The target is a KTSC domain-containing protein from Methanoregula sp.

Target sequence: MERQVVKSVILRSAGYDDVMKILEIEFTSGQVYRFSAVPEKIWKGLMQSPEAGKYFSEKIRPKFRSRLVAGSS

Starting antibody Fv, numbered sequentially along each chain: VH: QVKLVESGGGVVQPGRSLRLSCEASGFNVSLYGMHWVRQAPGKGLEWVAVILYFEDDKYYADSVKGRFTISRDNSKNTVFMQMDSLRAEDTAVYYCHRYTSWNGKPQDYWGQGTLVTVSS VL: DIQMTQSPSTLSASVGDRVTITCRASQFIENRLAWYQQKPGKAPKLLIYKTDNLESGVPSRFSGSGSETHFTLTISSLQPDDVATYYCQEISMNSWTFGQGTKVEIK

The two are predicted to dock like this:
């Protein structure tokens, strides 16, 4: 999956499927998670945020189901 | 390079079964929605089925519900379609199709198709 | 299932003509509409996505417009290479319906 670079202490890159409403995030740990049912406005907000890590922690992590898809524990 | 290769087509009698395979290279099938699209000879395109890539949800066209099953085997990087209770109207070229609208930009890939002929 | 109705079924025009193909959805689909070109013996090729966005490498004479349930594909100046069948498609998570197709021919 091609992802856009995100400047953040905790996020490395992110990508979004606007048909399936799936957000994919690579963390600086090397883990990759997918988040389901993410509205496009949330994706745009993440990529436009001056503090993407804070945006993720407040607007995404507590609200959407997630699955680990790469990077083991 | 993304490549999709369909196989398993052939000539079968009505009421019989076939299993189509779509072997993918250049990407991991577990990370994308994968589709089957068919085209009867001289006719238009008809979407048949999709397997999604978050919870492997599956959707089917009404014309094939209950008879066709889409699945994938990630270890073989392959998508399957089990086609049961085949009818003459299922005669078509079956395309494997990957469509992703990633970061606002579509990625659209098709195989070359495999012919299924259902006739007595 | 959403139904997608294209018109006309066949269109015959001269090189250089402006050609318009229409597609009507049976229910509201916002802008979730794509256009495909298919030549005999070949797999379909994506031309336009999300109603009016031109896919990379597609000639600028192709354009799309519309919204909600009524959509159009326009070829501003028909070329011999544009002889093909054109399909609209509604694209959503659980619905991927094609229109029946429009065959474009040169007189």
């Amino acid at each position: 999956m091609e992802r856009q670079v995100v400047k953040s202490v905790i996020l490395r890159s992110a990508g979004y499927d606007d048909v399936m409403k799936i957000l994919e995030i690579e963390f600086t740990s090397g883990q990759v998670y997918r988040f389901s049912a993410v509205p496009e406005k949330i994706w745009k907000g993440l990529m436009q945020s001056p503090e993407a890590g804070k945006y993720f922690s407040e607007k995404i992590r507590p609200k959407f189901r997630s699955r680990l898809v790469a990077g083991s524990s | 390079q993304v490549k999709l290769v369909e196989s398993g087509g052939g000539v079968v009698q009505p009421g019989r079964s076939l299993r189509l395979s779509c072997e993918a290279s250049g990407f991991n099938v577990s990370l994308y929605g994968m589709h089957w699209v068919r085209q009867a000879p001289g006719k238009g395109l008809e979407w048949v089925a999709v397997i999604l890539y978050f919870e492997d949800d599956k959707y089917y066209a009404d014309s094939v519900k209950g008879r066709f099953t889409i699945s994938r085997d990630n270890s073989k990087n392959t998508v399957f379609m089990q086609m049961d209770s085949l009818r003459a109207e299922d005669t078509a070229v079956y395309y494997c199709h990957r469509y992703t609208s990633w970061n606002g930009k579509p990625q659209d890939y098709w195989g070359q198709g495999t012919l299924v002929t259902v006739s007595s | 299932d959403i139904q997608m109705t294209q018109s006309p079924s066949t269109l015959s025009a001269s090189v250089g003509d402006r050609v318009t193909i229409t597609c009507r959805a049976s229910q509201f689909i916002e802008n979730r509409l794509a256009w495909y070109q298919q030549k005999p013996g070949k797999a379909p090729k994506l031309l336009i996505y999300k109603t009016d966005n031109l896919e990379s490498g597609v000639p600028s004479r192709f354009s799309g417009s519309g919204s909600e349930t009524h959509f159009t594909l326009t070829i501003s100046s028909l070329q011999p290479d544009d002889v093909a069948t054109y399909y609209c498609q509604e694209i959503s998570m659980n619905s991927w319906t094609f229109g029946q197709g429009t065959k474009v021919e040169i007189k």

All structures and binding effects described here are computed rather than measured.

The first step is H:E55D+H:T100S (H: and L: mark the heavy and light chains, and unprefixed residues are the target's). H:Glu55, in CDR-H2, forms a salt bridge with Arg65, while H:Thr100, in CDR-H3, grazes Asp17. The variant is predicted to bind about as well as the starting design, which remains the running best. Neither shorter side chain holds a steady target contact, suggesting that the salt bridge contributes little here.

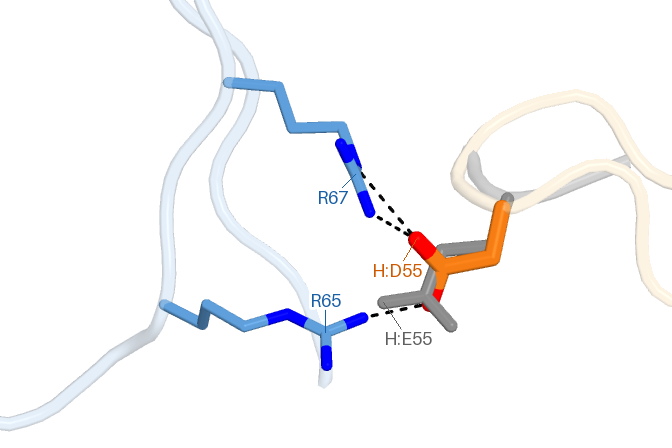
H:E55D near Arg65 and Arg67, with the old side chain in gray, the new one in orange and target residues in blue. These views use one predicted model apiece and draw its polar contacts as dashes; the discussion ignores those that don't recur across predictions.

The second step, H:W102Q+L:K50H, replaces a CDR-H3 tryptophan that lies against Met1, Glu2, Gly15, Tyr16, Asp17 and Glu24 and hydrogen-bonds to the Glu2 backbone, along with a CDR-L2 lysine paired with Asp18. One would expect this variant to bind far more weakly than the running best. It has no reliable modelled pose. Losing the broad indole surface or the lysine's charge could be responsible, but their effects cannot be separated.

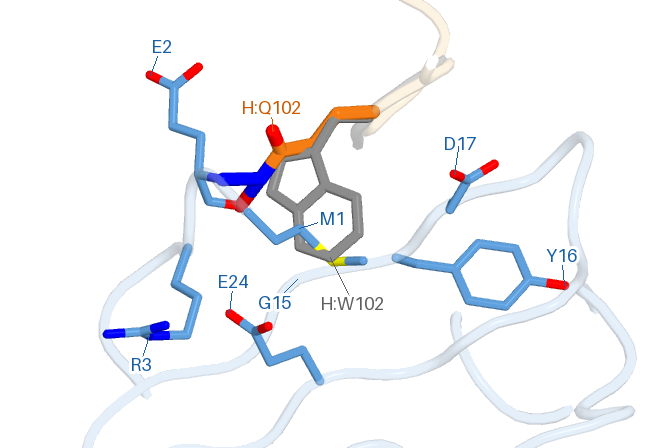
H:W102Q among Met1, Glu2, Tyr16, Asp17 and Glu24.

The third step, H:Q107Y, alters a CDR-H3 glutamine in marginal contact with Glu2. Owing to this edit, the modelled complex strengthens greatly, and the variant becomes the running best. H:Tyr107 rests against Met1, while H:Trp102 loses its packing against Glu2. An aromatic ring is a good partner for methionine's flexible, sulfur-containing side chain, which plausibly explains the gain.

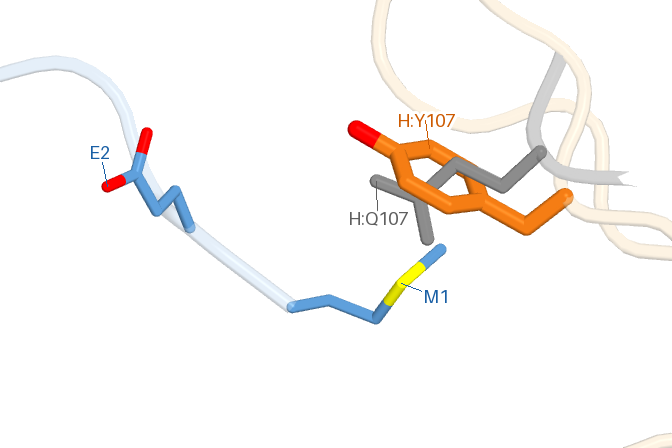
H:Q107Y beside Met1 and Glu2.

In the fourth step, H:N103F replaces a CDR-H3 asparagine that hydrogen-bonds to the backbones of Glu2 and Tyr16, pairs its own backbone with that of Tyr16, and touches Trp43. The computed verdict is strongly detrimental. No bound arrangement can be assigned with confidence. Phenylalanine cannot supply the amide's hydrogen bonds and may be too bulky to sit so near the target backbone.

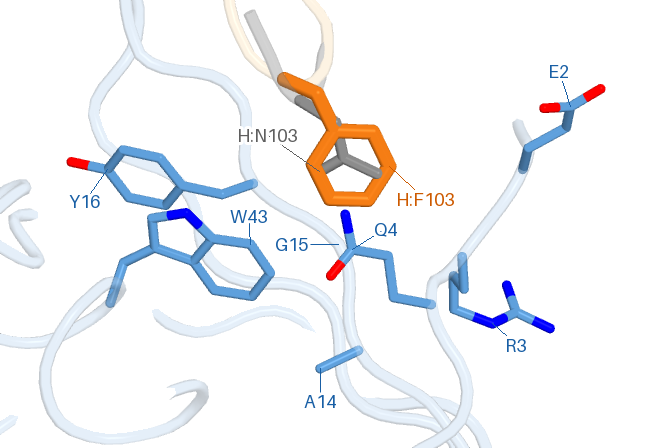
H:N103F with Glu2, Gln4, Tyr16 and Trp43.

The fifth step is H:T100N, at a threonine that contacts Met1 in the running best. For this variant, predicted binding is much worse. H:Asn100 trades that contact for a hydrogen bond to Asp17, and H:Tyr99 gains contact with Val19. The new bond may not repay the cost of stripping water from two polar groups and giving up threonine's compact shape.

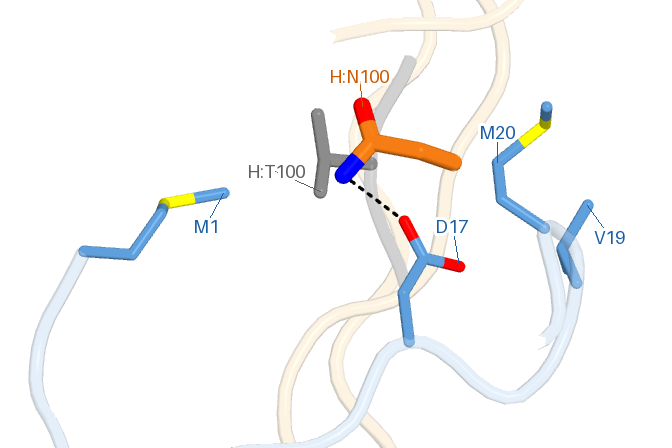
H:T100N near Met1, Asp17, Val19 and Met20.

The sixth step, L:M93L, changes a CDR-L3 methionine that lies against Met20. The variant is expected to bind far less tightly than the running best. Leucine also reaches Met20, so the contacts do not explain the loss.

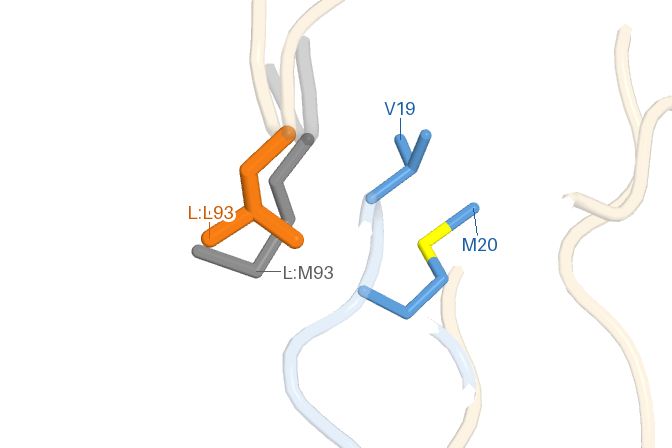
L:M93L beside Val19 and Met20.

The seventh step, H:W102F+H:N103F, exchanges both the tryptophan spanning Met1, Gly15 to Asp17 and Glu24 and the asparagine bonded to Glu2 and Tyr16. With these edits, the predicted complex weakens sharply. Its geometry is uncertain, but neither new ring can hydrogen-bond to the target backbone as its predecessor does. Since H:N103F is already damaging alone, the effect of H:W102F remains unknown.

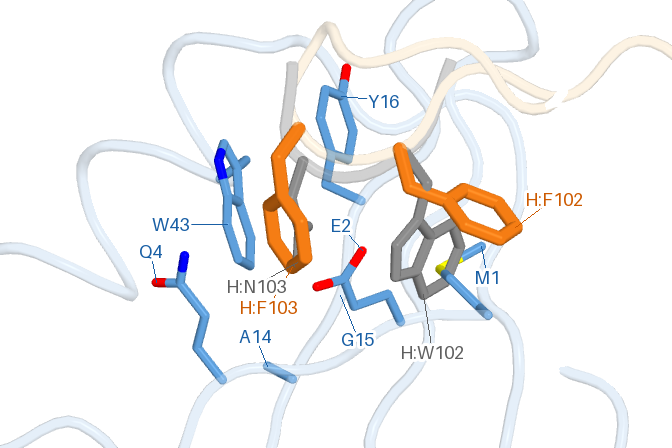
H:W102F+H:N103F among Met1, Glu2, Tyr16 and Trp43.

The eighth step, H:N103Y+H:Y107L, replaces the same backbone-binding asparagine and the tyrosine resting on Met1. The pair is predicted to be highly detrimental. The new contacts cannot be placed reliably. A large ring at H:103 may disrupt backbone pairing, and the leucine's share is unresolved.

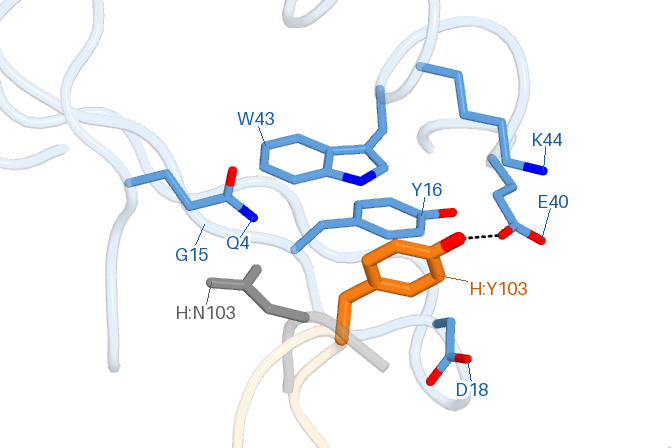
H:N103Y near Gln4, Tyr16, Glu40 and Trp43.

The ninth step, H:E55D+H:N103Y, shortens the glutamate paired with Arg65 and again exchanges the asparagine that meets Glu2, Tyr16 and Trp43. For this variant, the computed interface is far weaker. No dependable pose emerges. Because H:E55D is tolerated in the first step, the tyrosine is the likelier cause.

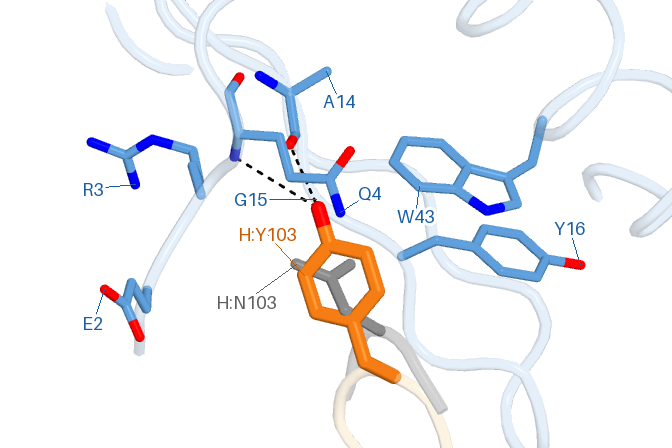
H:N103Y with Glu2, Gln4, Tyr16 and Trp43.

The tenth step is H:F54L+L:W96I. H:Phe54, in CDR-H2, lies against Arg34 to Ser36 and Arg65 to Arg67, with a backbone hydrogen bond to Arg67, while L:Trp96, in CDR-L3, covers Val19. One would expect much weaker binding from this variant. H:Leu54 only brushes Ser36, and L:Ile96 keeps no stable target contact. The smaller side chains apparently cannot span the surfaces that the rings cover, although either edit could dominate.

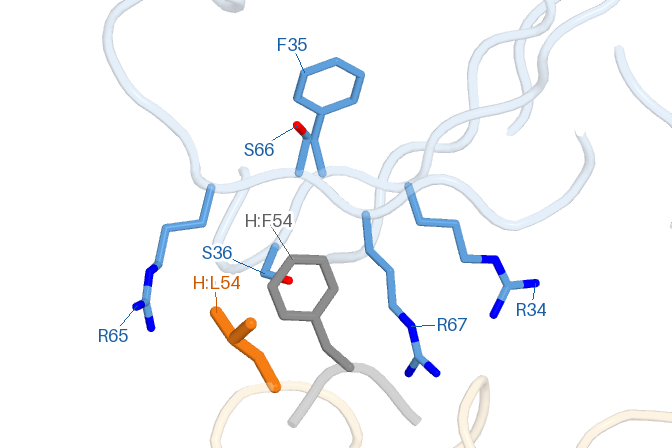
H:F54L beside Arg34 to Ser36 and Arg65 to Arg67.

The eleventh step applies H:N103Y alone, at the asparagine bonded to Glu2 and Tyr16. Owing to this edit, the modelled complex weakens greatly. The binder again has no trustworthy placement. Tyrosine's hydroxyl seems no substitute for a short amide, and this edit could by itself account for the eighth and ninth outcomes.

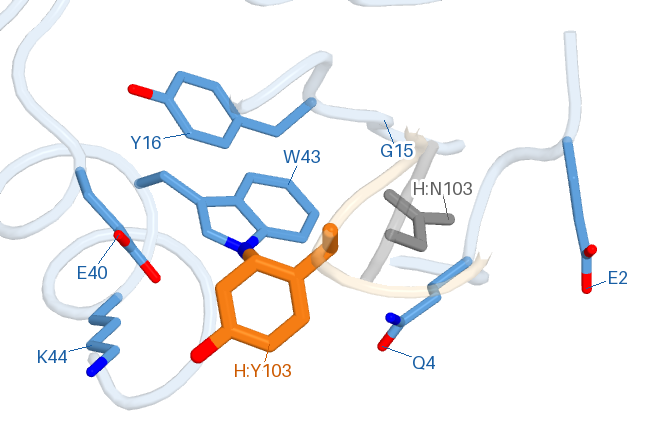
H:N103Y among Glu2, Tyr16, Glu40, Trp43 and Lys44.

The twelfth step, H:Y53R, changes a CDR-H2 tyrosine lying against Ile22 and Arg34. The predicted verdict is severely detrimental. The bound geometry is unresolved, but a positive charge probably fits poorly between a hydrophobic residue and another arginine.

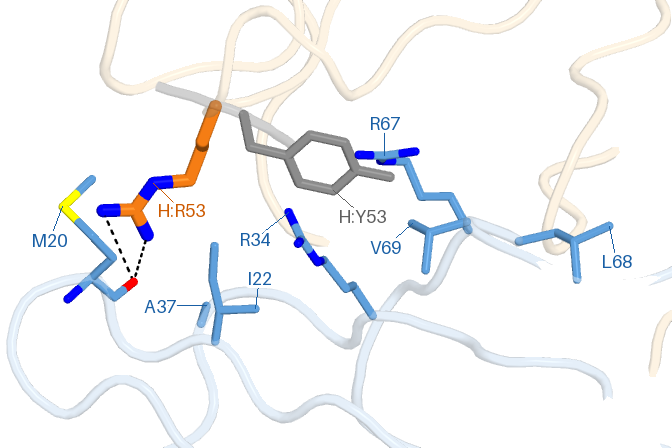
H:Y53R near Met20, Ile22, Arg34 and Arg67.

The thirteenth step, H:G33A+L:M93I, edits two neighbours of Met20: a CDR-H1 glycine that scarcely reaches it and the light-chain methionine resting on it. This variant is predicted to bind better and becomes the running best. Both H:Ala33 and L:Ile93 contact Met20, suggesting a snugger hydrophobic enclosure. Neither edit can be credited alone, and the loss with leucine at L:93 implies that hydrophobicity by itself is insufficient.

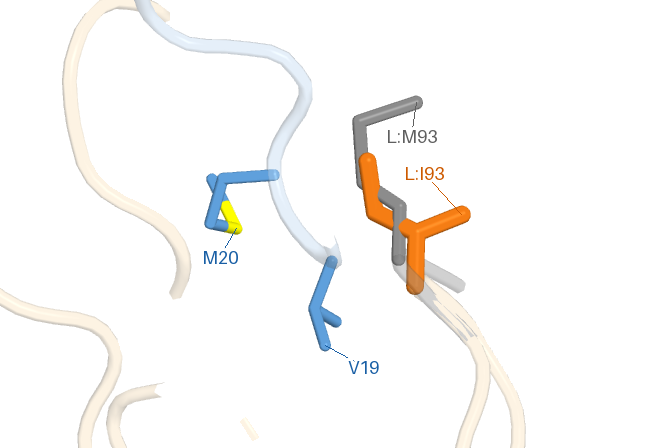
L:M93I beside Val19 and Met20.

The fourteenth step is H:Y53R+H:T100N. In the running best, H:Tyr53 hydrogen-bonds to Asp17 and touches Met20, Ile22 and Arg34, while H:Thr100 grazes Asp17. The variant is expected to hold the target far more weakly. Its contacts cannot be established, but the result agrees with the loss that each edit causes separately.

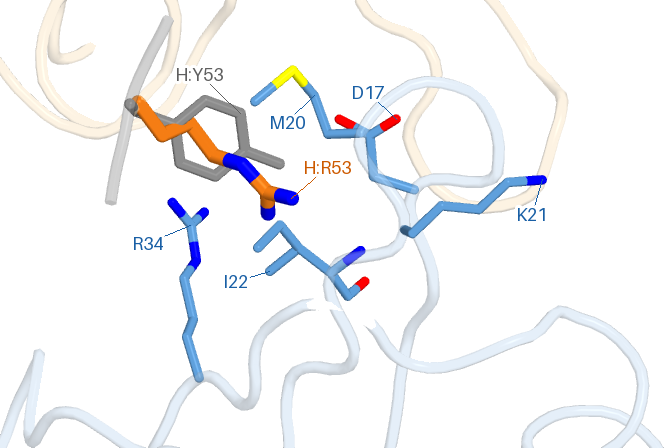
H:Y53R, laid onto the earlier design's pose, with Asp17, Met20, Ile22 and Arg34.

The fifteenth step, H:R98L+H:T100R, alters CDR-H3 residues that lightly touch Met1 and Asp17, respectively. With these edits, the computed complex weakens greatly. H:Leu98 makes no lasting target contact, H:Arg100 approaches Arg34, and H:Ser101 loses its backbone pairing with Asp18. Charge repulsion and a displaced loop are plausible causes, though neither edit is isolated.

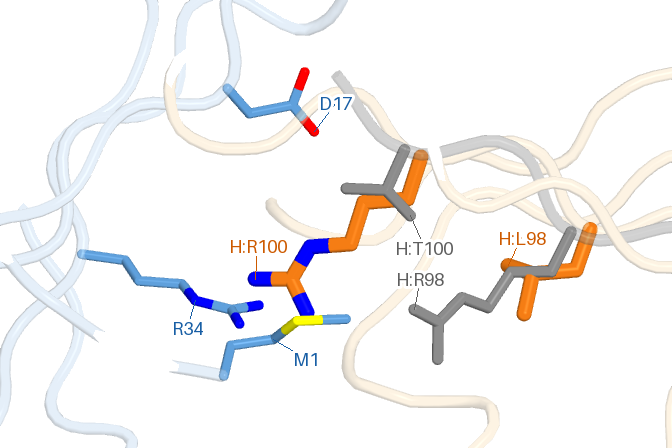
H:R98L+H:T100R near Met1, Asp17 and Arg34.

The sixteenth step, H:L31E+H:Y32Q, lies in CDR-H1. H:Leu31 rests against Arg34 and forms a backbone hydrogen bond with it, and H:Tyr32 contacts Met1. The predicted verdict is beneficial, and the variant becomes the running best. H:Gln32 retains contact with Met1, H:Glu31 only skims Met1 and Arg34, and H:Glu55 gains packing against Arg67. Negative charge near Arg34 may help, but H:Glu31 forms no salt bridge, and the contacts do not clearly explain the gain.

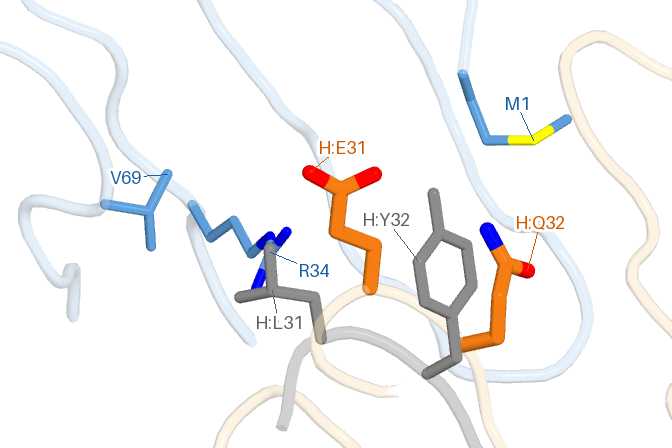
H:L31E+H:Y32Q with Met1, Arg34 and Val69.

The best design overall carries H:L31E+H:Y32Q+H:G33A+H:Q107Y+L:M93I. Its interface is modelled with confidence, and it is predicted to bind far better than the starting design.

Final sequence: VH: QVKLVESGGGVVQPGRSLRLSCEASGFNVSEQAMHWVRQAPGKGLEWVAVILYFEDDKYYADSVKGRFTISRDNSKNTVFMQMDSLRAEDTAVYYCHRYTSWNGKPYDYWGQGTLVTVSS VL: DIQMTQSPSTLSASVGDRVTITCRASQFIENRLAWYQQKPGKAPKLLIYKTDNLESGVPSRFSGSGSETHFTLTISSLQPDDVATYYCQEISINSWTFGQGTKVEIK

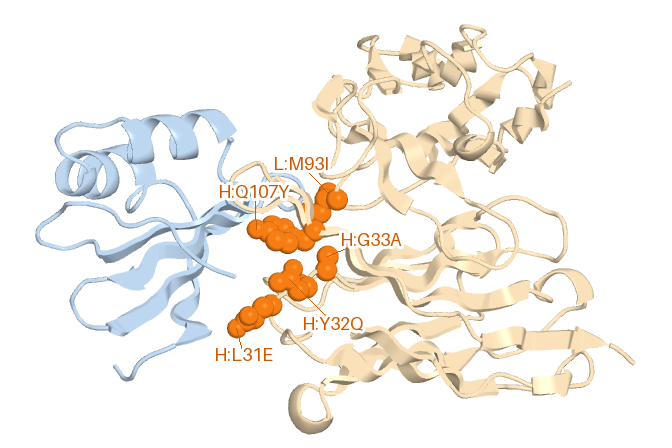
The whole final complex, with the target in pale blue, the binder in pale orange and side chains that differ from the start as orange spheres.

Against this target, the predictions favor a CDR-H3 that hydrogen-bonds to the target backbone, with H:Ser101 at Asp18, H:Trp102 at Glu2 and, most clearly, the small amide of H:Asn103 at Tyr16. They favor tyrosine at H:107 against Met1 and at H:53 against Ile22 and Arg34. Evidence from paired edits also supports keeping the rings of H:Phe54, H:Trp102 and L:Trp96, and the charge of L:Lys50 opposite Asp18. Val19 and Met20 appear to want a closely fitted hydrophobic surround, supplied by H:Ala33, H:Leu52, L:Ile91, L:Ile93 and L:Trp96. Polar residues suit H:31 and H:32 when introduced together, and H:55 tolerates either acid. The predictions disfavor aromatic rings at H:103, arginine near Arg34, leucine at L:93, and asparagine in place of a compact hydroxyl-bearing side chain at H:100.